Mutating a helical minibinder against an Acinetobacter YceI-like protein

An isoleucine on a β-strand sits in the middle of this binding site, with a methionine nearby and lysines and asparagines around it. It belongs to a lipid/polyisoprenoid-binding YceI-like domain-containing protein from Acinetobacter, the target of a 65-residue minibinder. All structures and effects described here are computed predictions, and real binding may differ.

Target sequence: MMTVIANQRLAKSLWIGALIVVSMSQVHAANWVLAPTSNVGFHIDSARESMVIAKFNTVHATLNFDENAPQQASTRFIMDVDSLSLNNPAMKSTLLGKDLFYAAQFKTVSFKSDQFRVLGNNKYQIIGQLTIRGITRPVIFDSTLKPVTNNQKLMNMVSSTTINRADFGMKKAPDGMGEKINIKINVDWKV

Starting binder sequence: MDEEILRRFRSEEDRRLGRRLFRRFRRERDYGRKFALWRRIMRVLERNGFDSDDLVDVYYYLVNN

Structure prediction before any mutation:
Amino acid sequence: MMTVIANQRLAKSLWIGALIVVSMSQVHAANWVLAPTSNVGFHIDSARESMVIAKFNTVHATLNFDENAPQQASTRFIMDVDSLSLNNPAMKSTLLGKDLFYAAQFKTVSFKSDQFRVLGNNKYQIIGQLTIRGITRPVIFDSTLKPVTNNQKLMNMVSSTTINRADFGMKKAPDGMGEKINIKINVDWKV
Amino acid sequence: MDEEILRRFRSEEDRRLGRRLFRRFRRERDYGRKFALWRRIMRVLERNGFDSDDLVDVYYYLVNN
């Protein structure tokens, strides 16, 4: 019992010291948020019509990123499906309809990263889970992430990937609409 | 800016047309007429050597103006 009491007083001191050390080691991750000029969108080729080009106008996203530990980075995107705007506005009700995005039931598209794989030269593979129409699939984004020149508070990220819409339950579409959704992200991050 | 895009055009005639179409596109409030203007812009871009990635980039630029 005397050894336990002495260890309690030392443990309180070590606990305070460990708390200070733990607090210092947790300061390095930066939380970045989207700047207003960001584009999160996609395009779909068509055999019979002009390519459909879409963007989400309501996007919530975060990036945890430290240039000294980029493999520990993480990001999450949440897009409101009803916020889609299209180059062809006649297609909006079709894209939001039951056979495609089904916005009446599924209000968001989301992505959550699992891993940043560092490739060098500001290039990354961002591996994570994409949820569309309530269906979650692993995807890999090919990404470039670099500081805006002379502004350490801004970073530009350009990311792209291609998915097959049928993998997300979007099996029925207008004649000539392509099977591939080409996702394109060009965003600025700020702290 | 507009001129960075227009500099890639192969003729001054197309640069003048593109400049006019970009301006009309931005001011157009009717979504149907705006899409018709986009299709005209797309055809001008294509005949000036712009590929699909370029078309998407120009579209996002014009709508974010």

The binder presented its third and fourth helices to the target. The fourth lay across the strands bearing Ile53, Lys55 and Lys184, while the third reached the loop at Asn87 and Asn88 and the helical Pro89. Every mutation was made in the binder, and each mutant was built on and compared with the best design so far, initially the starting sequence.

The first mutant combined Phe35Tyr and Tyr60His. Phe35 had rested against target Ser50, Asn87, Asn88 and Pro89, while Tyr60 lay on target Asn39, Ile53 and Lys55 and hydrogen-bonded to the backbone of Phe42 and Ala54. The modelled interaction became much weaker, with no reliable binding pose. Histidine's smaller, more polar ring may have covered the strands poorly, though the added hydroxyl at 35 could also be responsible.

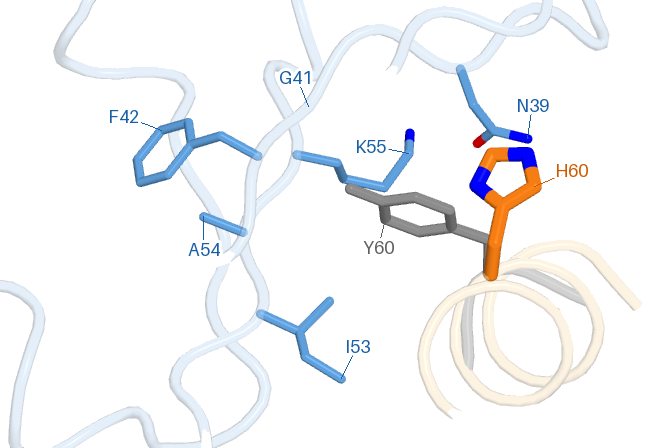
Tyr60His laid onto the earlier pose near target Asn39, Ile53 and Lys55, with the old side chain gray, the new one orange and target residues blue. Throughout, dashed lines are the polar contacts of just the one model drawn; the text follows the consensus of the predictions, so the two can differ.

Tyr31Val and Tyr59Asn came next. Tyr31 had touched target Pro89, and Tyr59 had packed against target Ile53 and Asn87, hydrogen-bonding to the latter's backbone. This pair weakened the predicted interaction and left the binder's placement uncertain. A short amide at 59 probably could not replace a ring against the isoleucine.

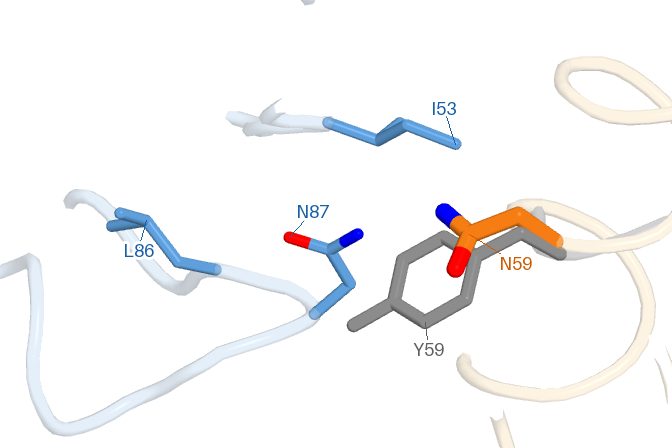
Tyr59Asn beside target Ile53, Leu86 and Asn87.

Asp57Ala changed only the aspartate that formed a salt bridge with target Lys184. The modelled interaction was weaker, and no dependable pose emerged. Alanine cannot pair with a lysine, so the charge pair likely helped hold the fourth helix in place.

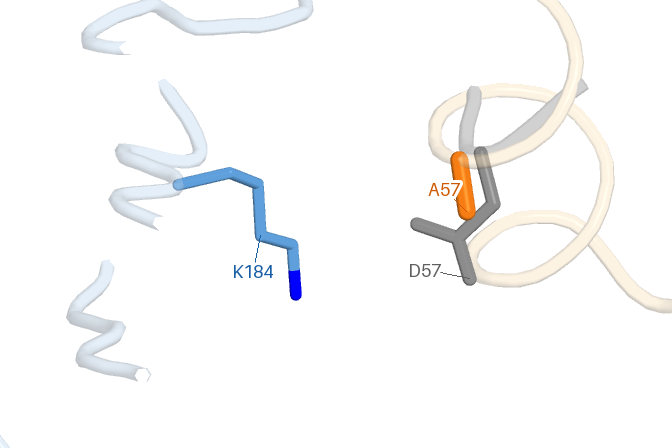
Asp57Ala opposite target Lys184.

Leu55Lys and Tyr60Asn replaced the leucine against target Met51 and the tyrosine spanning target Asn39, Ile53 and Lys55. The predicted interaction weakened, without a well-defined complex. Both mutations traded nonpolar packing surface for polar groups, and either could have been costly.

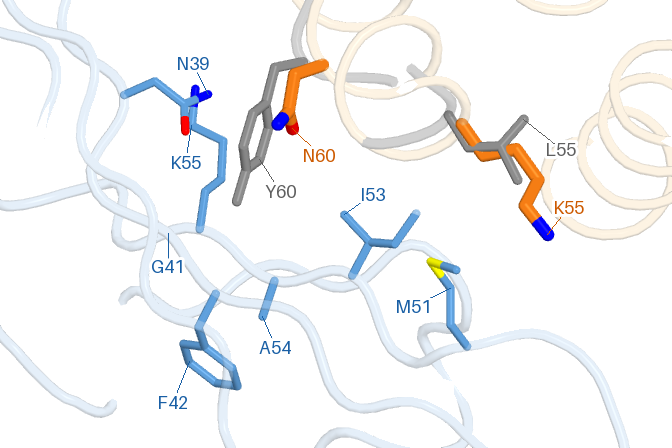
Tyr60Asn and Leu55Lys with target Asn39, Met51, Ile53 and Lys55.

Val63Asp altered a valine that only grazed target Lys55. The modelled interaction grew stronger, and this became the best design so far. Asp63 formed a salt bridge with that lysine, which probably explains the gain, since a carboxylate complements an amino group that valine had little to offer.

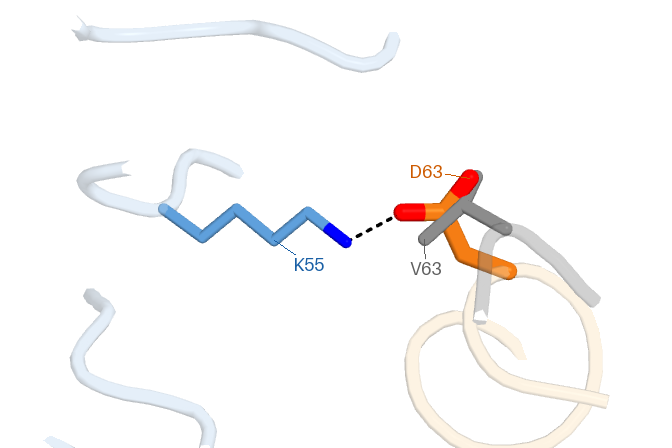
Val63Asp next to target Lys55.

With Asp63 carried forward, the following mutant combined Phe35Trp, Leu55Met, Asp57Glu and Tyr59Arg. The old residues had contacted, respectively, the target's Ser50 and Asn87 region, Met51, Lys184 and Ile53. The predicted interaction was far weaker, and the binder found no convincing position. Glutamate preserved the charge at 57, so arginine beside the isoleucine or the bulk of tryptophan seem likelier causes.

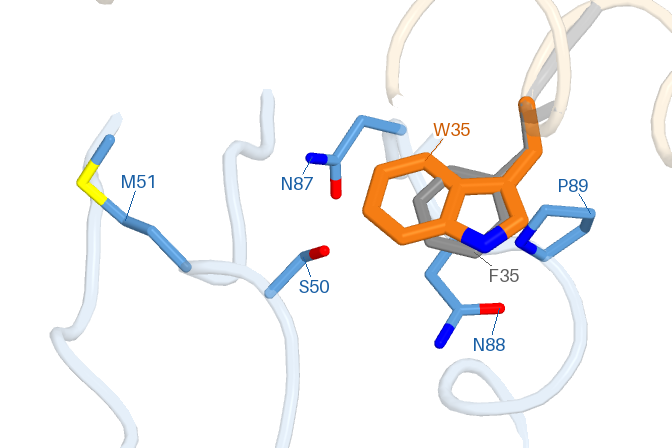
Phe35Trp laid onto the earlier pose near target Ser50, Asn87, Asn88 and Pro89.

Ser52Asn, Val56Gln, Asp63Leu and Asn64Gln were then made together. Ser52 had brushed target Met51, and Val56 had nestled among target His43, Met51 and Ile53. Asp63 paired with target Lys55, and Asn64 hydrogen-bonded to target Asn39 and Lys55. A much weaker modelled interaction followed, with no trustworthy pose. Losing the salt bridge and putting a longer, polar chain at 56 may both have contributed.

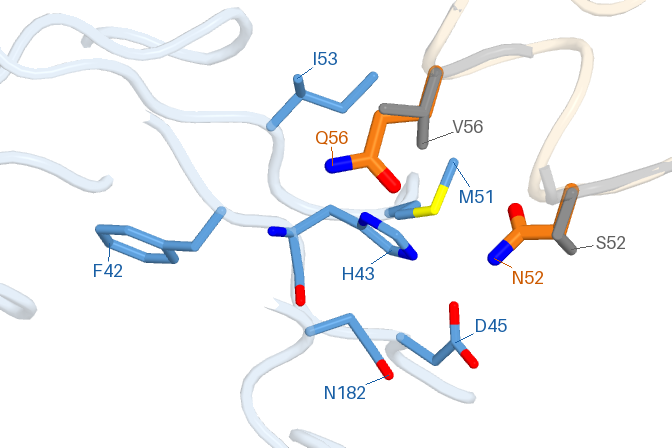
Val56Gln and Ser52Asn laid onto the earlier pose near target His43, Met51 and Ile53.

Another mutant carried Phe35Tyr, Leu55Ile, Asp57Lys and Tyr60Met, at positions that had touched the target's Asn87 loop, Met51, Lys184 and the strand around Ala54, respectively. The predicted interaction weakened sharply and the pose was unresolved. A lysine at 57 would be expected to repel target Lys184, although the lost ring at 60 and the other mutations could share the blame.

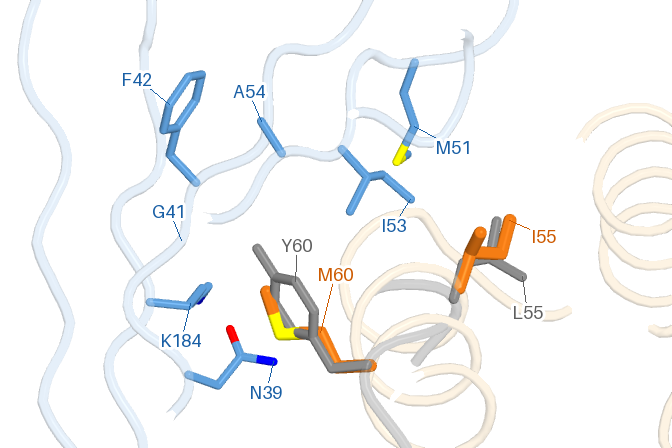
Tyr60Met and Leu55Ile with target Asn39, Met51, Ile53 and Lys184.

Gly32Trp, Ser52Ala, Tyr59Asp and Asn64Gln followed. Gly32 had made no consistent contact and Ser52 only a marginal one with target Met51, whereas Tyr59 covered target Ile53 and Asn87, and Asn64 bonded to target Asn39 and Lys55. The modelled interaction was again much weaker, with no credible placement. My main suspect is Asp59, which would put a charge against a hydrophobic side chain.

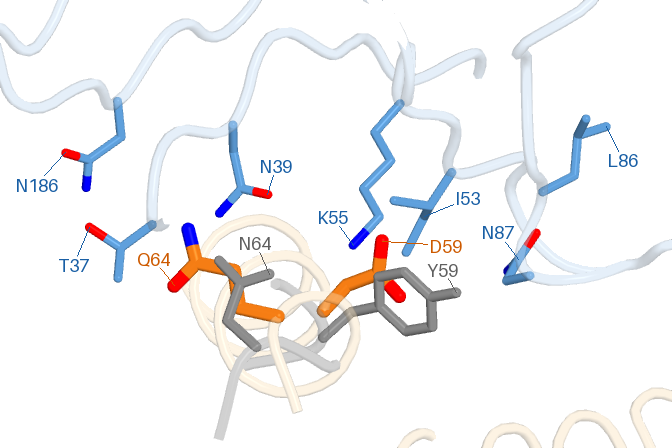
Tyr59Asp and Asn64Gln laid onto the earlier pose near target Asn39, Ile53, Lys55 and Asn87.

Tyr31Met and Arg39Ser changed third-helix residues that had leaned on target Pro89 and skimmed target Ser50, respectively. The predicted interaction got weaker. Met31 still lay on the proline and the new serine still skimmed Ser50, so the contacts do not explain the loss.

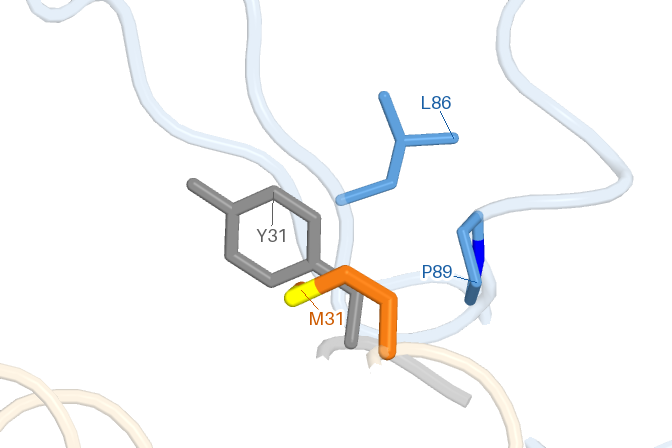
Tyr31Met near target Leu86 and Pro89.

Val56Asn and Tyr59Val altered neighbours on the fourth helix that both packed on target Ile53, with Val56 also meeting target His43 and Met51, and Tyr59 target Asn87. The modelled interaction weakened greatly, leaving no reliable pose. Making one residue polar and the other small probably stripped the isoleucine of much of its hydrophobic cover.

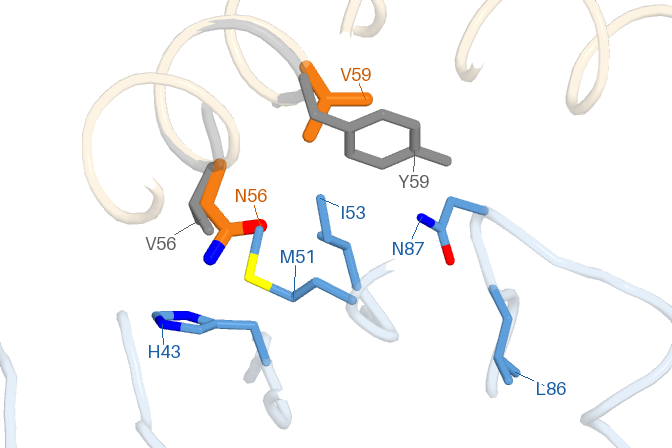
Val56Asn and Tyr59Val laid onto the earlier pose near target His43, Met51, Ile53 and Asn87.

Asp53Gln neutralized a binder residue in light contact with target His43. The result was a weaker predicted interaction. Gln53 only brushed target His43 and Lys184, and binder Phe35 lost its contact with target Ser50. Negative charge near Lys184 may have been useful even without a direct salt bridge.

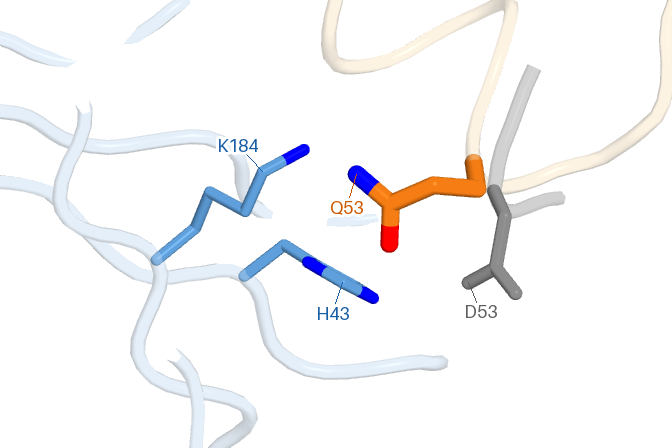
Asp53Gln near target His43 and Lys184.

Leu55Val and Tyr59Phe shortened the side chain on target Met51 and removed the hydroxyl from the ring on target Ile53 and Asn87. The modelled interaction became much stronger, and both mutations passed into the best design so far. Val55 kept the methionine contact, while Phe59 added target Leu86 to its partners. Elsewhere, binder Tyr31 reached target Ala90, and binder Asp53 gained a salt bridge and a backbone hydrogen bond with target Lys184. A wholly nonpolar ring may have let the helix seat better, but the two mutations were not tested apart.

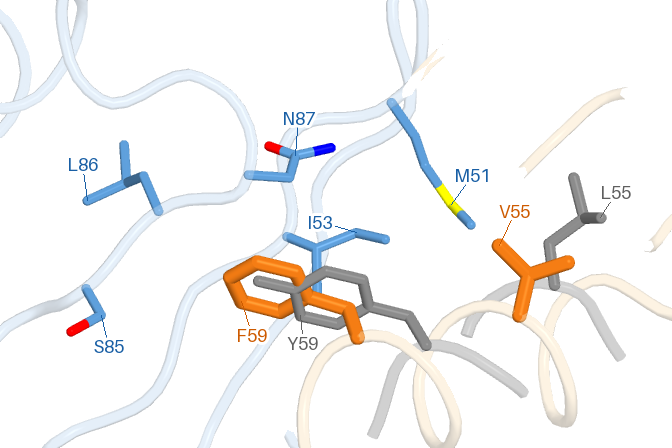
Tyr59Phe and Leu55Val with target Met51, Ile53, Leu86 and Asn87.

Onto that design went Trp38His, Asp53Gln, Val56Trp and Phe59His. Trp38, Val56 and Phe59 had all packed around target Ile53, and Asp53 had held target Lys184. The predicted interaction was far weaker, and no clear pose remained. Plausible causes include polar histidines around the isoleucine, crowding by tryptophan at 56 and the missing salt bridge.

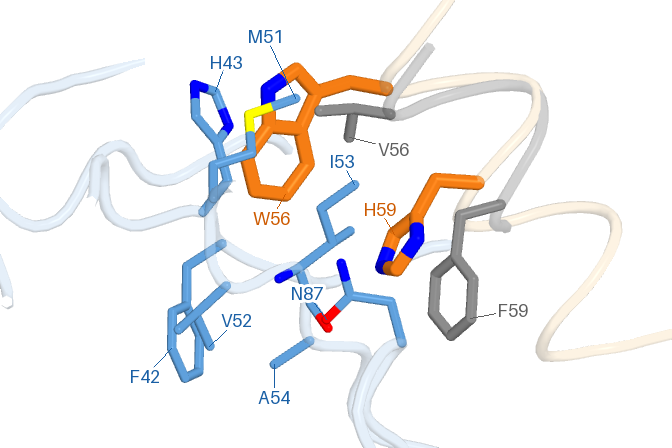
Val56Trp and Phe59His laid onto the earlier pose near target His43, Met51, Ile53 and Asn87.

Gly18Phe, Tyr31Ser, Met42Lys and Tyr60Phe were combined next. Gly18, in the second helix, had no lasting target contact. Tyr31 lay on target Pro89 and Ala90, and Met42 on target Ser50. Tyr60 covered target Asn39, Gly41, Ile53 and Lys55 and bonded to the backbone of Phe42 and Ala54. The modelled interaction strengthened, making this the best design so far.

Phe18 stayed off the interface, Ser31 kept the tyrosine's partners, and Lys42 only grazed Ser50. Phe60 gave up the backbone bonds and Ile53 but packed on target Asn39, Gly41, Lys55 and Lys184, while binder Asp63 gained a hydrogen bond to target Asn57. No single mutation can take the credit, but neither the hydroxyl at 60 nor the ring at 31 appeared essential.

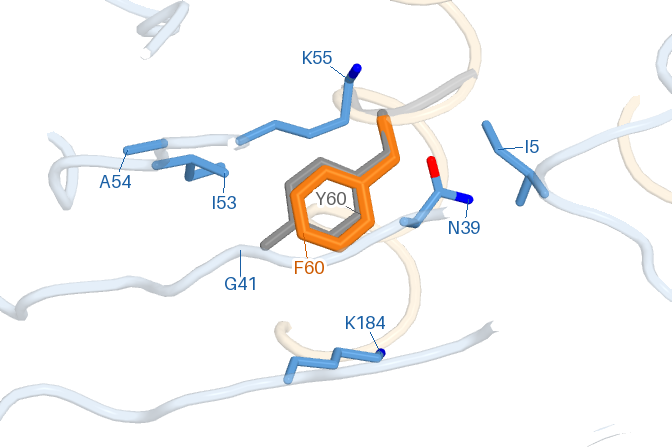
Tyr60Phe among target Asn39, Gly41, Lys55 and Lys184.

With those four retained, Asp57Leu put a hydrophobic residue in place of an aspartate paired with target Lys184. This weakened the predicted interaction. Leu57 made only glancing contact with target Asn186, binder Asp53 lost its backbone bond to Lys184, and binder Asp63 lost its bond to target Asn57. As with alanine, the missing charge is the likely reason.

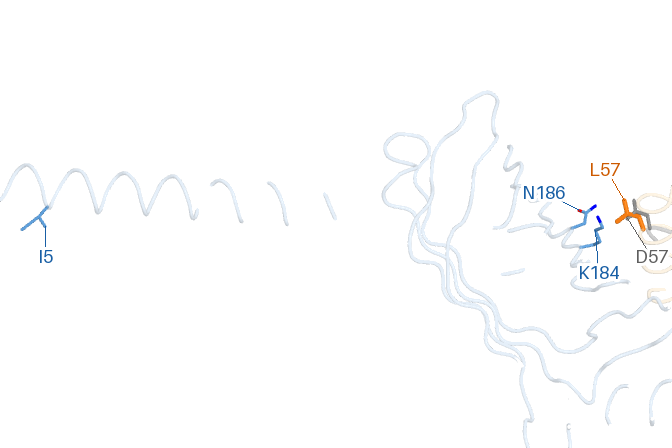
Asp57Leu near target Lys184 and Asn186.

Phe59Met replaced just the ring that packed on target Ile53, Leu86 and Asn87. The modelled interaction became much weaker, with no dependable pose. Since methionine is also hydrophobic, this spot probably needs the broad, rigid face of an aromatic ring.

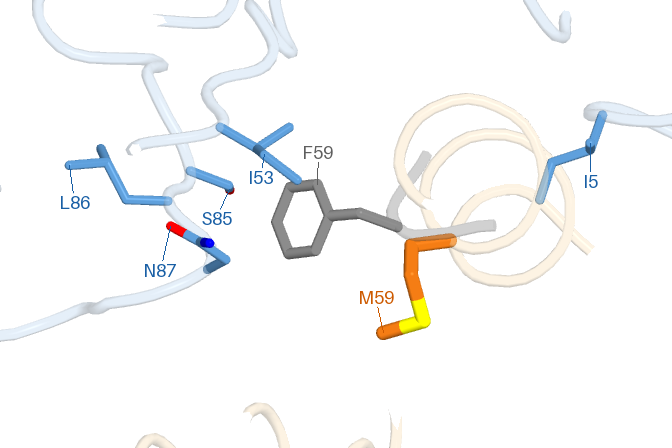
Phe59Met laid onto the earlier pose near target Ile53, Leu86 and Asn87.

Lys42Gln and Phe59Leu changed the lysine that grazed target Ser50 and the same ring on target Ile53, Leu86 and Asn87. Here too the predicted interaction weakened greatly and the placement was uncertain. Given the methionine result, losing the ring is the likelier cause.

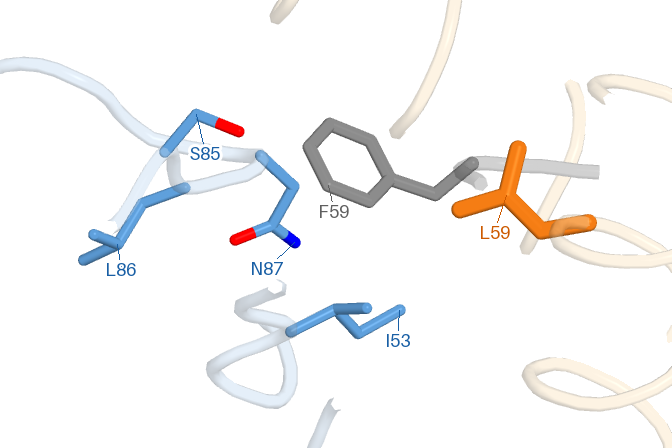
Phe59Leu beside target Ile53, Leu86 and Asn87.

The best design overall carried Gly18Phe, Tyr31Ser, Met42Lys, Leu55Val, Tyr59Phe, Tyr60Phe and Val63Asp. Its interface was confidently modelled, and its predicted interaction was much stronger than that of the starting binder.

Final binder sequence: MDEEILRRFRSEEDRRLFRRLFRRFRRERDSGRKFALWRRIKRVLERNGFDSDDVVDVFFYLDNN

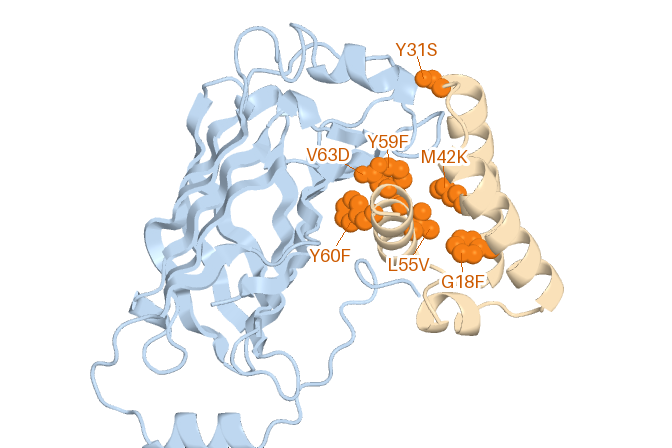
The final complex, with the target pale blue, the binder pale orange and the side chains that differ from the start as orange spheres.

The predictions favor a binder that surrounds target Ile53 with nonpolar side chains: phenylalanine at 59 reaching Leu86 and Asn87, a compact valine at 56 and tryptophan at 38. Binder Val55 on target Met51, Phe35 on the Asn87 loop and Phe60 across the strands extend that patch, though these, like 38 and 56, were only varied in combination. Around it, the predictions favor aspartates at binder 53 and 57 for target Lys184 and at 63 for target Lys55, with Asn64 hydrogen-bonding to target Asn39 and Lys55. They argue most clearly against removing those negative charges or replacing the ring at 59, even with another hydrophobic chain, and more tentatively against polar or bulky residues at 56 and smaller or non-aromatic ones at 60.